Interviewer: The target is the Streptococcus addiction module toxin RelE: MDYKEQDGLKRYRLEISDTVLKKLADIELYIAENYSKISAKNKVTEIFDALSGLEIFPHGGFSIDERFGVRLDDTWETRGVPLKKDYLALYLIDENNSVVVVTDLFSTKSDYIKALKKD

The starting binder is a nanobody: DVQLVESGGGLVHPGGSLRLSCAASGRTYRNLIMGWFRQAPGKDREFVAAIRWKGGITYYADSVQGRFTISRDNDKNSVYLQMNSLKPEDTAVYYCAAASDLLALVRPSEIDYWGRGTQVTVSS

Modelled complex:
Amino acid sequence: MDYKEQDGLKRYRLEISDTVLKKLADIELYIAENYSKISAKNKVTEIFDALSGLEIFPHGGFSIDERFGVRLDDTWETRGVPLKKDYLALYLIDENNSVVVVTDLFSTKSDYIKALKKD
Amino acid sequence: DVQLVESGGGLVHPGGSLRLSCAASGRTYRNLIMGWFRQAPGKDREFVAAIRWKGGITYYADSVQGRFTISRDNDKNSVYLQMNSLKPEDTAVYYCAAASDLLALVRPSEIDYWGRGTQVTVSS
Repeated sequence: MDYKEQDGLKRYRLEISDTVLKKLADIELYIAENYSKISAKNKVTEIFDALSGLEIFPHGGFSIDERFGVRLDDTWETRGVPLKKDYLALYLIDENNSVVVVTDLFSTKSDYIKALKKD
Repeated sequence: DVQLVESGGGLVHPGGSLRLSCAASGRTYRNLIMGWFRQAPGKDREFVAAIRWKGGITYYADSVQGRFTISRDNDKNSVYLQMNSLKPEDTAVYYCAAASDLLALVRPSEIDYWGRGTQVTVSS
């Protein structure tokens, strides 16, 4: 019996995929063209800051695979976390290496469920 | 100004490993992102991997995810790229790069500093 599970929070390393970086750049361009450059930079910063929370609380999201009846990765369960009301980030947790890999990003206004089921 | 010096390139058989190093010198650091791009003959320079100096968040191209690992040594102002399970398509000149804007990783014209490159050749 252990009176202290852990003195500090377990911290995961965060890895962000190329797909997510490209989607962030597309988001920035869209907002800059349709609103302002300042709004575009602020949104990208907001998304990145929200993703950084996965370093501490990666289990706070939900199972994409279970929710939508899919299997997106051969090895790891795909999880999702809403980023405010605008975006859904997909990620994997590698517990053996204490790494969270952010694999995709979707607008909540898109038909992302259709995109998920095409795999 | 920041100066970047790469080392560790070479010739390796498919399935082998190499470790690249990039030493940074000069004035900067707080929000610096350092990493690696590569350019194969006749191709555009493409993103490989990067690490944010503060916090240590890492970024990988999909093509190298799970095979390459980027790390840093703050005491030596250096970043390292451990390349495992190398394939012939990894053959390229590898450039160390540094930027203050995250999205420069996918917009190479916005990279602030480049190294001179080191050749990696994966061949039988």

Where do they meet?

Designer: Binder residues 57 to 60, running from CDR2 into the framework, lie along target L14 to D18, held by backbone hydrogen bonds. CDR3 covers a helical surface around target L21 and F48, with salt bridges to target E28 and K41. Numbering is sequential along each chain, not an antibody scheme. All structures and outcomes here are computed predictions, with no binding measured.

Interviewer: Binder V106, in CDR3, rests against target L21. What does V106I do?

Designer: It is predicted to be damaging relative to the start, which remains our reference, meaning the best design so far. The mutant has no reliable placement on RelE. Perhaps there is little room for an extra carbon.

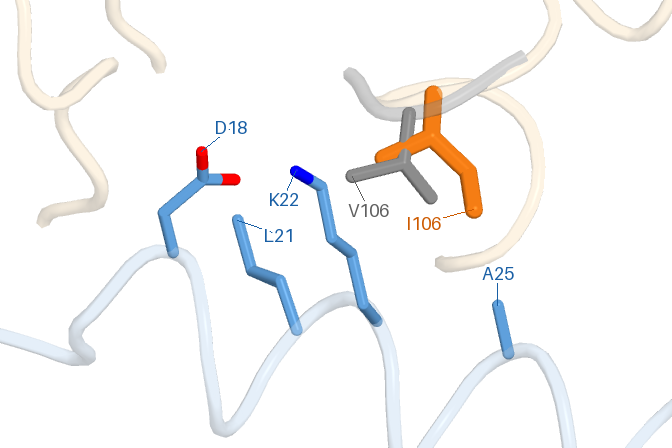
V106I near target L21 and K22, with the old side chain gray, the new one orange and target residues blue. Only one of the repeated predictions is pictured each time, with dashes for its possible hydrogen bonds; the description keeps to bonds found in a majority of the models.

Interviewer: Binder L105 also touches target L21, and binder R107 forms the salt bridge to target E28. How about L105I with R107V?

Designer: The pair is predicted to be tolerated, without gain, so the reference stays. Neither new residue keeps a steady contact. The binder shifts, losing hydrogen bonds to target D18 and T19 while its R52 pairs with target D49, which may compensate.

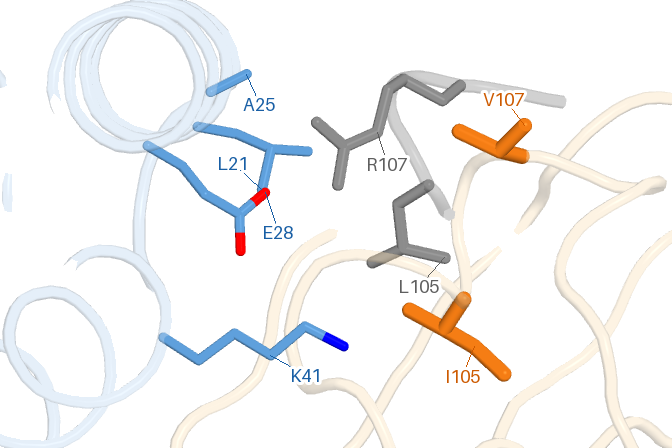
L105I and R107V with target L21, A25, E28 and K41.

Interviewer: Binder L102 sits against target L21 and F48. And L102K?

Designer: That is predicted to be severely damaging, leaving no trustworthy binding mode. A charge is probably costly to bury against those hydrophobic residues.

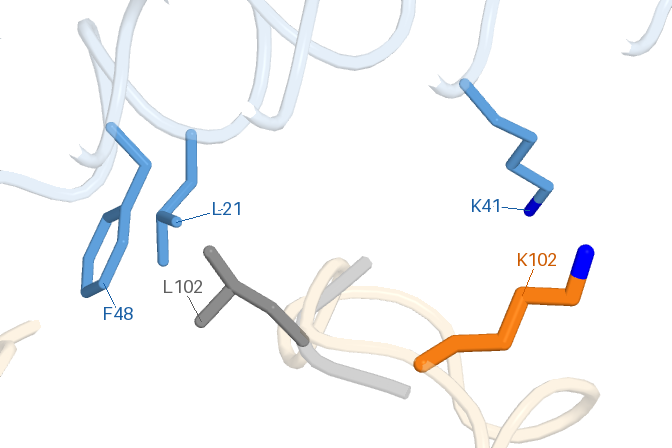
L102K overlaid on the reference pose, near target L21, K41 and F48.

Interviewer: Back at binder V106, against target L21, what about V106G?

Designer: Strongly damaging, by prediction, and the docking is uncertain. Since both glycine and isoleucine do worse, valine seems to be about the size this spot accommodates.

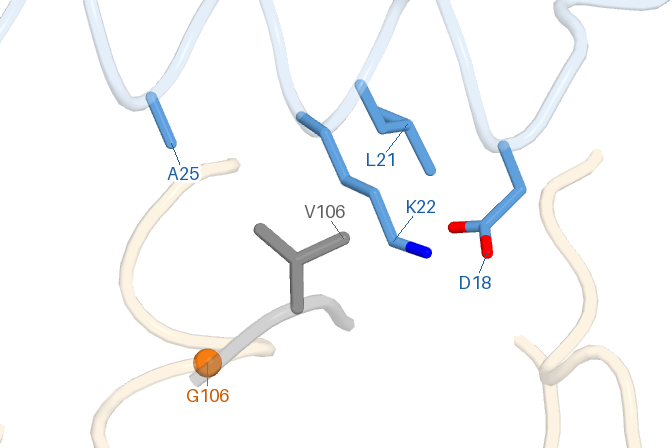
V106G beside target D18, L21, K22 and A25.

Interviewer: What happens when R107G removes the binder's partner for target E28?

Designer: This mutant is predicted to be very damaging, with no dependable pose. The lost salt bridge is unlikely to be the whole explanation, because valine is tolerated here alongside L105I. Glycine may also make the loop too flexible.

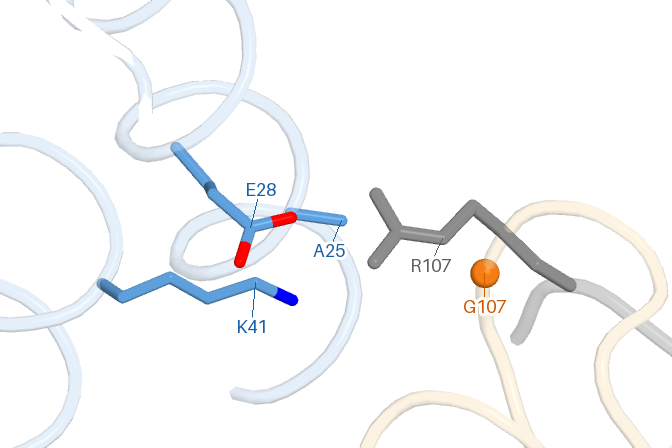
R107G overlaid on the reference pose, near target A25, E28 and K41.

Interviewer: Binder L103 contacts target L24, A25 and E28, while binder A104 has no regular partner. What of L103D with A104T?

Designer: Together they are predicted to be severely damaging, and the binder cannot be placed reliably. I suspect aspartate, which puts an acid by a hydrophobic patch and target E28, but the edits are not separated.

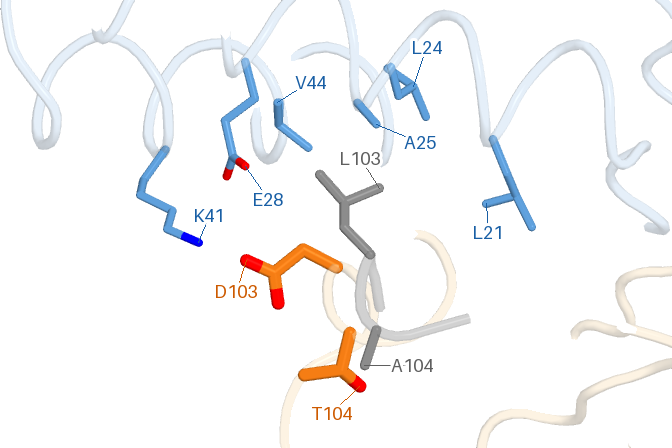
L103D and A104T overlaid on the reference pose, near target L24, A25 and E28.

Interviewer: Binder T58 hydrogen-bonds to the backbone of target L14 and I16, and binder L102 meets target L21 and F48. What if T58E and L102R are combined?

Designer: The combination is predicted to be highly damaging, with no convincing complex. Arginine may share lysine's difficulty at position 102, though glutamate could contribute too.

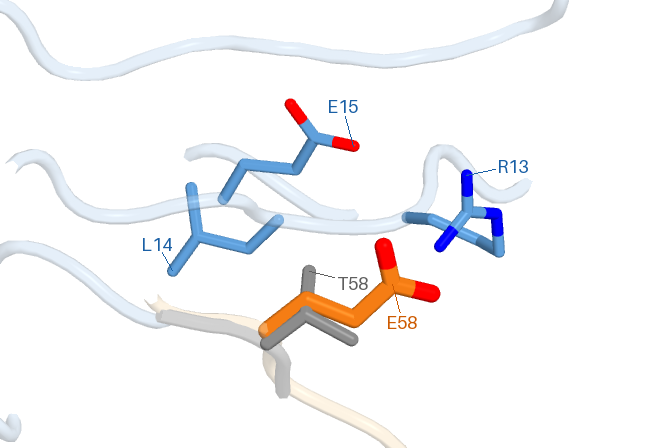
T58E overlaid on the reference pose, near target R13, L14 and E15.

Interviewer: In CDR2, binder I57 leans on target L14 and F48. How does I57T fare?

Designer: It is predicted to be advantageous and becomes the reference. Threonine touches target L14 and I16. Binder F47 and D62 gain contacts with target D18, while binder Y59 leaves target F48. The smaller side chain, still branched in the way strands favor, may let the neighboring framework settle closer.

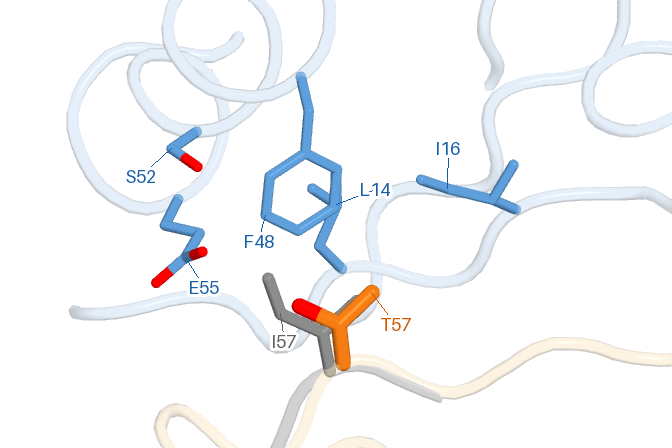
I57T among target L14, I16 and F48.

Interviewer: Next door, binder T58 holds target L14 and I16 through its backbone. What does T58Y bring?

Designer: It is predicted to be strongly advantageous and is carried forward. The backbone bonds remain, and tyrosine adds packing against target R13 and E15. Alternate side chains on a strand point the same way, so their long stems plausibly make a shelf for the ring.

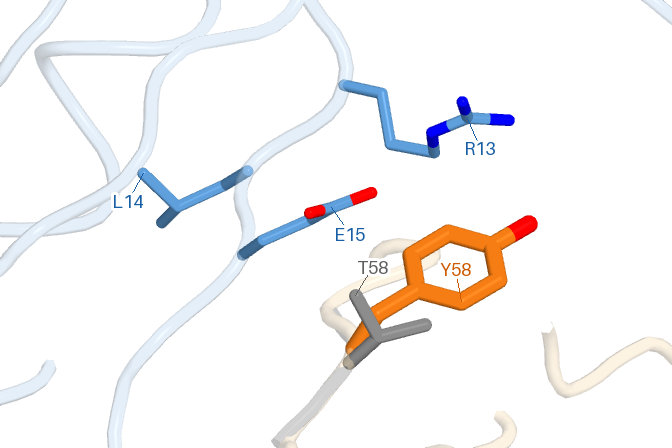
T58Y alongside target R13, L14 and E15.

Interviewer: Binder G56 only grazes target L14, and binder R107 pairs with target E28 while near the positive target K41. What about G56Y with R107K?

Designer: They are predicted to be damaging, so neither is kept. Yet binder Y56 reaches target R11 and bonds to the backbone of target L14, and lysine preserves the salt bridge. The contacts do not explain the loss.

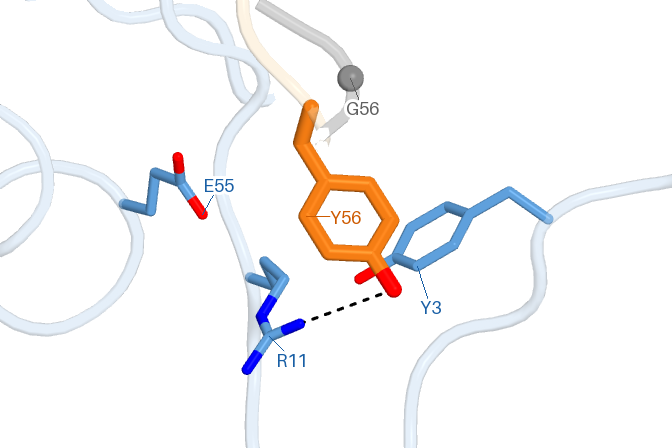
G56Y with target Y3, R11 and E55.

Interviewer: And L105A, shortening a binder leucine that touches target L21?

Designer: That edit is predicted to be very damaging. Alanine makes no lasting contact. Despite new contacts with target D49 and K41, the strand region loses several, including the backbone bond from binder Y60 to target I16. Isoleucine also loses the direct contact but is tolerated alongside R107V, so bulk here may matter for supporting the loop.

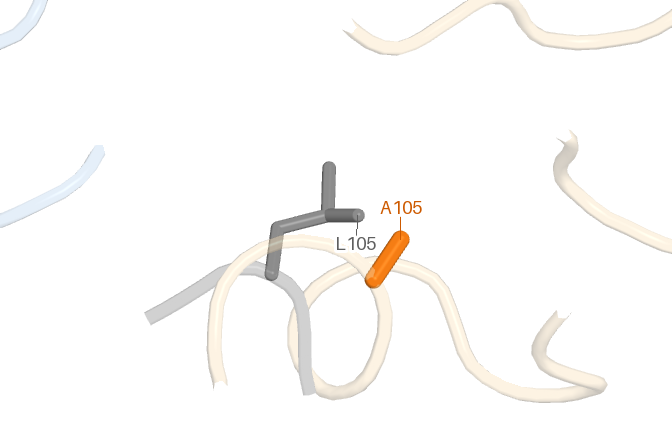
L105A, with the earlier binder overlaid on the new pose.

Interviewer: Binder M34, in CDR1, has no consistent target contact, while binder L102 touches target L21 and F48. How do M34I and L102P do together?

Designer: The pair is predicted to be advantageous, giving a new reference. Binder I34 stays out of contact, P102 keeps target F48, and binder L103 trades target A25 for L21. Proline may stiffen the loop while staying nonpolar, or isoleucine may improve the nanobody's core. Neither can be credited alone.

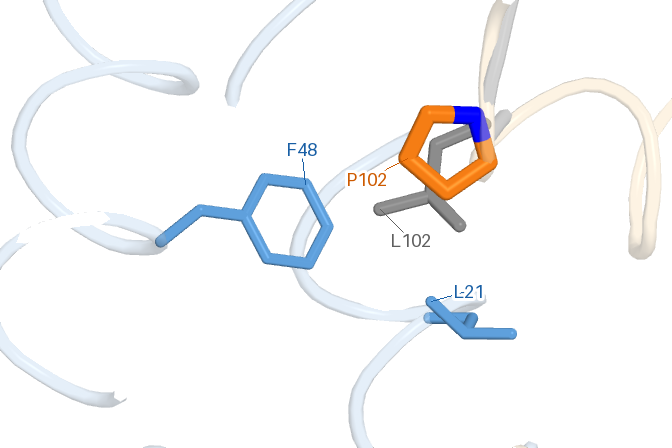
L102P next to target L21 and F48.

Interviewer: Binder Y58 lies across target R13 and E15. What if Y58F removes its hydroxyl?

Designer: That is predicted to be tolerated, with no real change, and tyrosine stays. The packing and backbone bonds persist, suggesting the hydroxyl is dispensable.

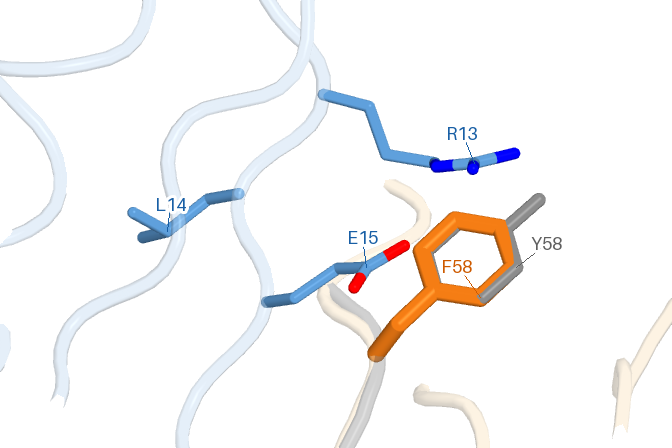
Y58F alongside target R13, L14 and E15.

Interviewer: And Y58T, taking the whole ring away from target R13 and E15?

Designer: It too is predicted to be tolerated, and the reference is unchanged. Only the backbone bonds to target L14 and I16 remain. Given the large earlier gain from tyrosine, the ring's value may depend on context, mattering less once M34I and L102P are present.

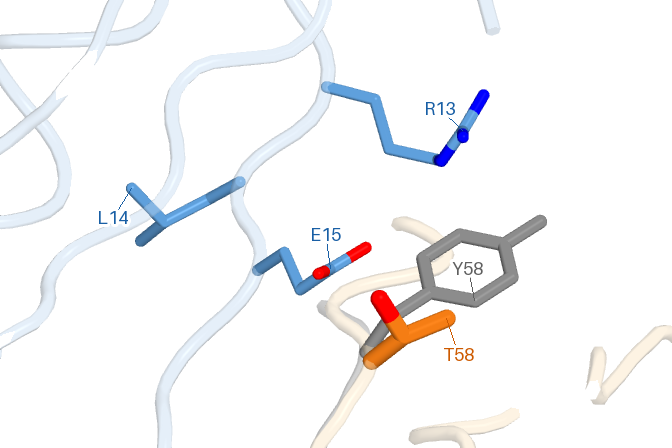
Y58T beside target R13, L14 and E15.

Interviewer: Binder L103 now contacts target L21, L24, E28, V44 and F48. What if L103E accompanies that same Y58T edit?

Designer: This mutant is predicted to be severely damaging, without a credible pose. Because Y58T alone is tolerated, L103E is the likely cause, presumably by burying a negative charge near target E28.

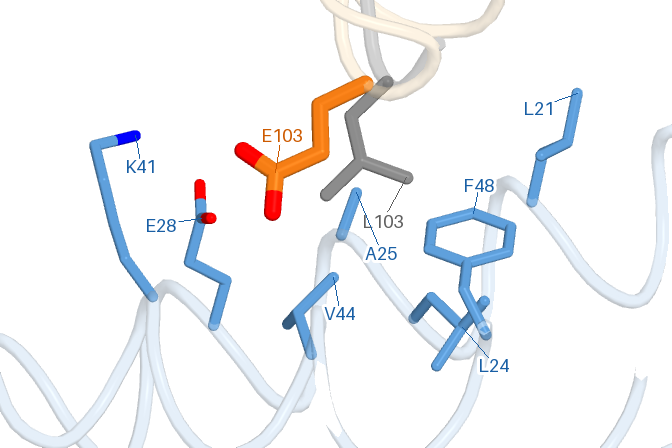
L103E overlaid on the reference pose, among target L21, L24, E28, V44 and F48.

Interviewer: Which design comes out best overall?

Designer: The one carrying M34I, I57T, T58Y and L102P. Together these are predicted to be strongly advantageous over the start, with a confidently modelled interface. Its sequence is: DVQLVESGGGLVHPGGSLRLSCAASGRTYRNLIIGWFRQAPGKDREFVAAIRWKGGTYYYADSVQGRFTISRDNDKNSVYLQMNSLKPEDTAVYYCAAASDPLALVRPSEIDYWGRGTQVTVSS

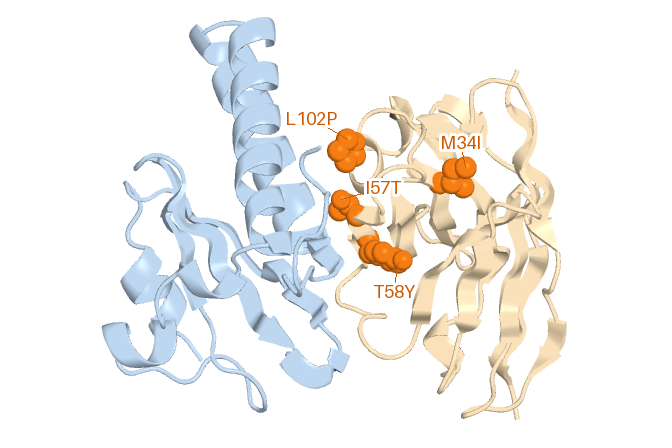
The final complex, with the target pale blue, the binder pale orange and side chains that differ from the start as orange spheres.

Interviewer: So what does RelE want from a binder?

Designer: The predictions favor backbone pairing from binder positions 58 and 60 to target L14, I16 and D18. Threonine is preferred to isoleucine at 57. An aromatic residue suits 58, although threonine does about as well in the final background.

They also favor a nonpolar CDR3 face over target L21 and F48: leucine at binder 102, or proline together with I34, then leucine at 103, a bulky hydrophobic residue at 105 and valine at 106. Binder R107 complements target E28, though that salt bridge appears replaceable. They argue against charges at binder 102 and 103, alanine at 105, isoleucine at 106, and glycine at 106 or 107.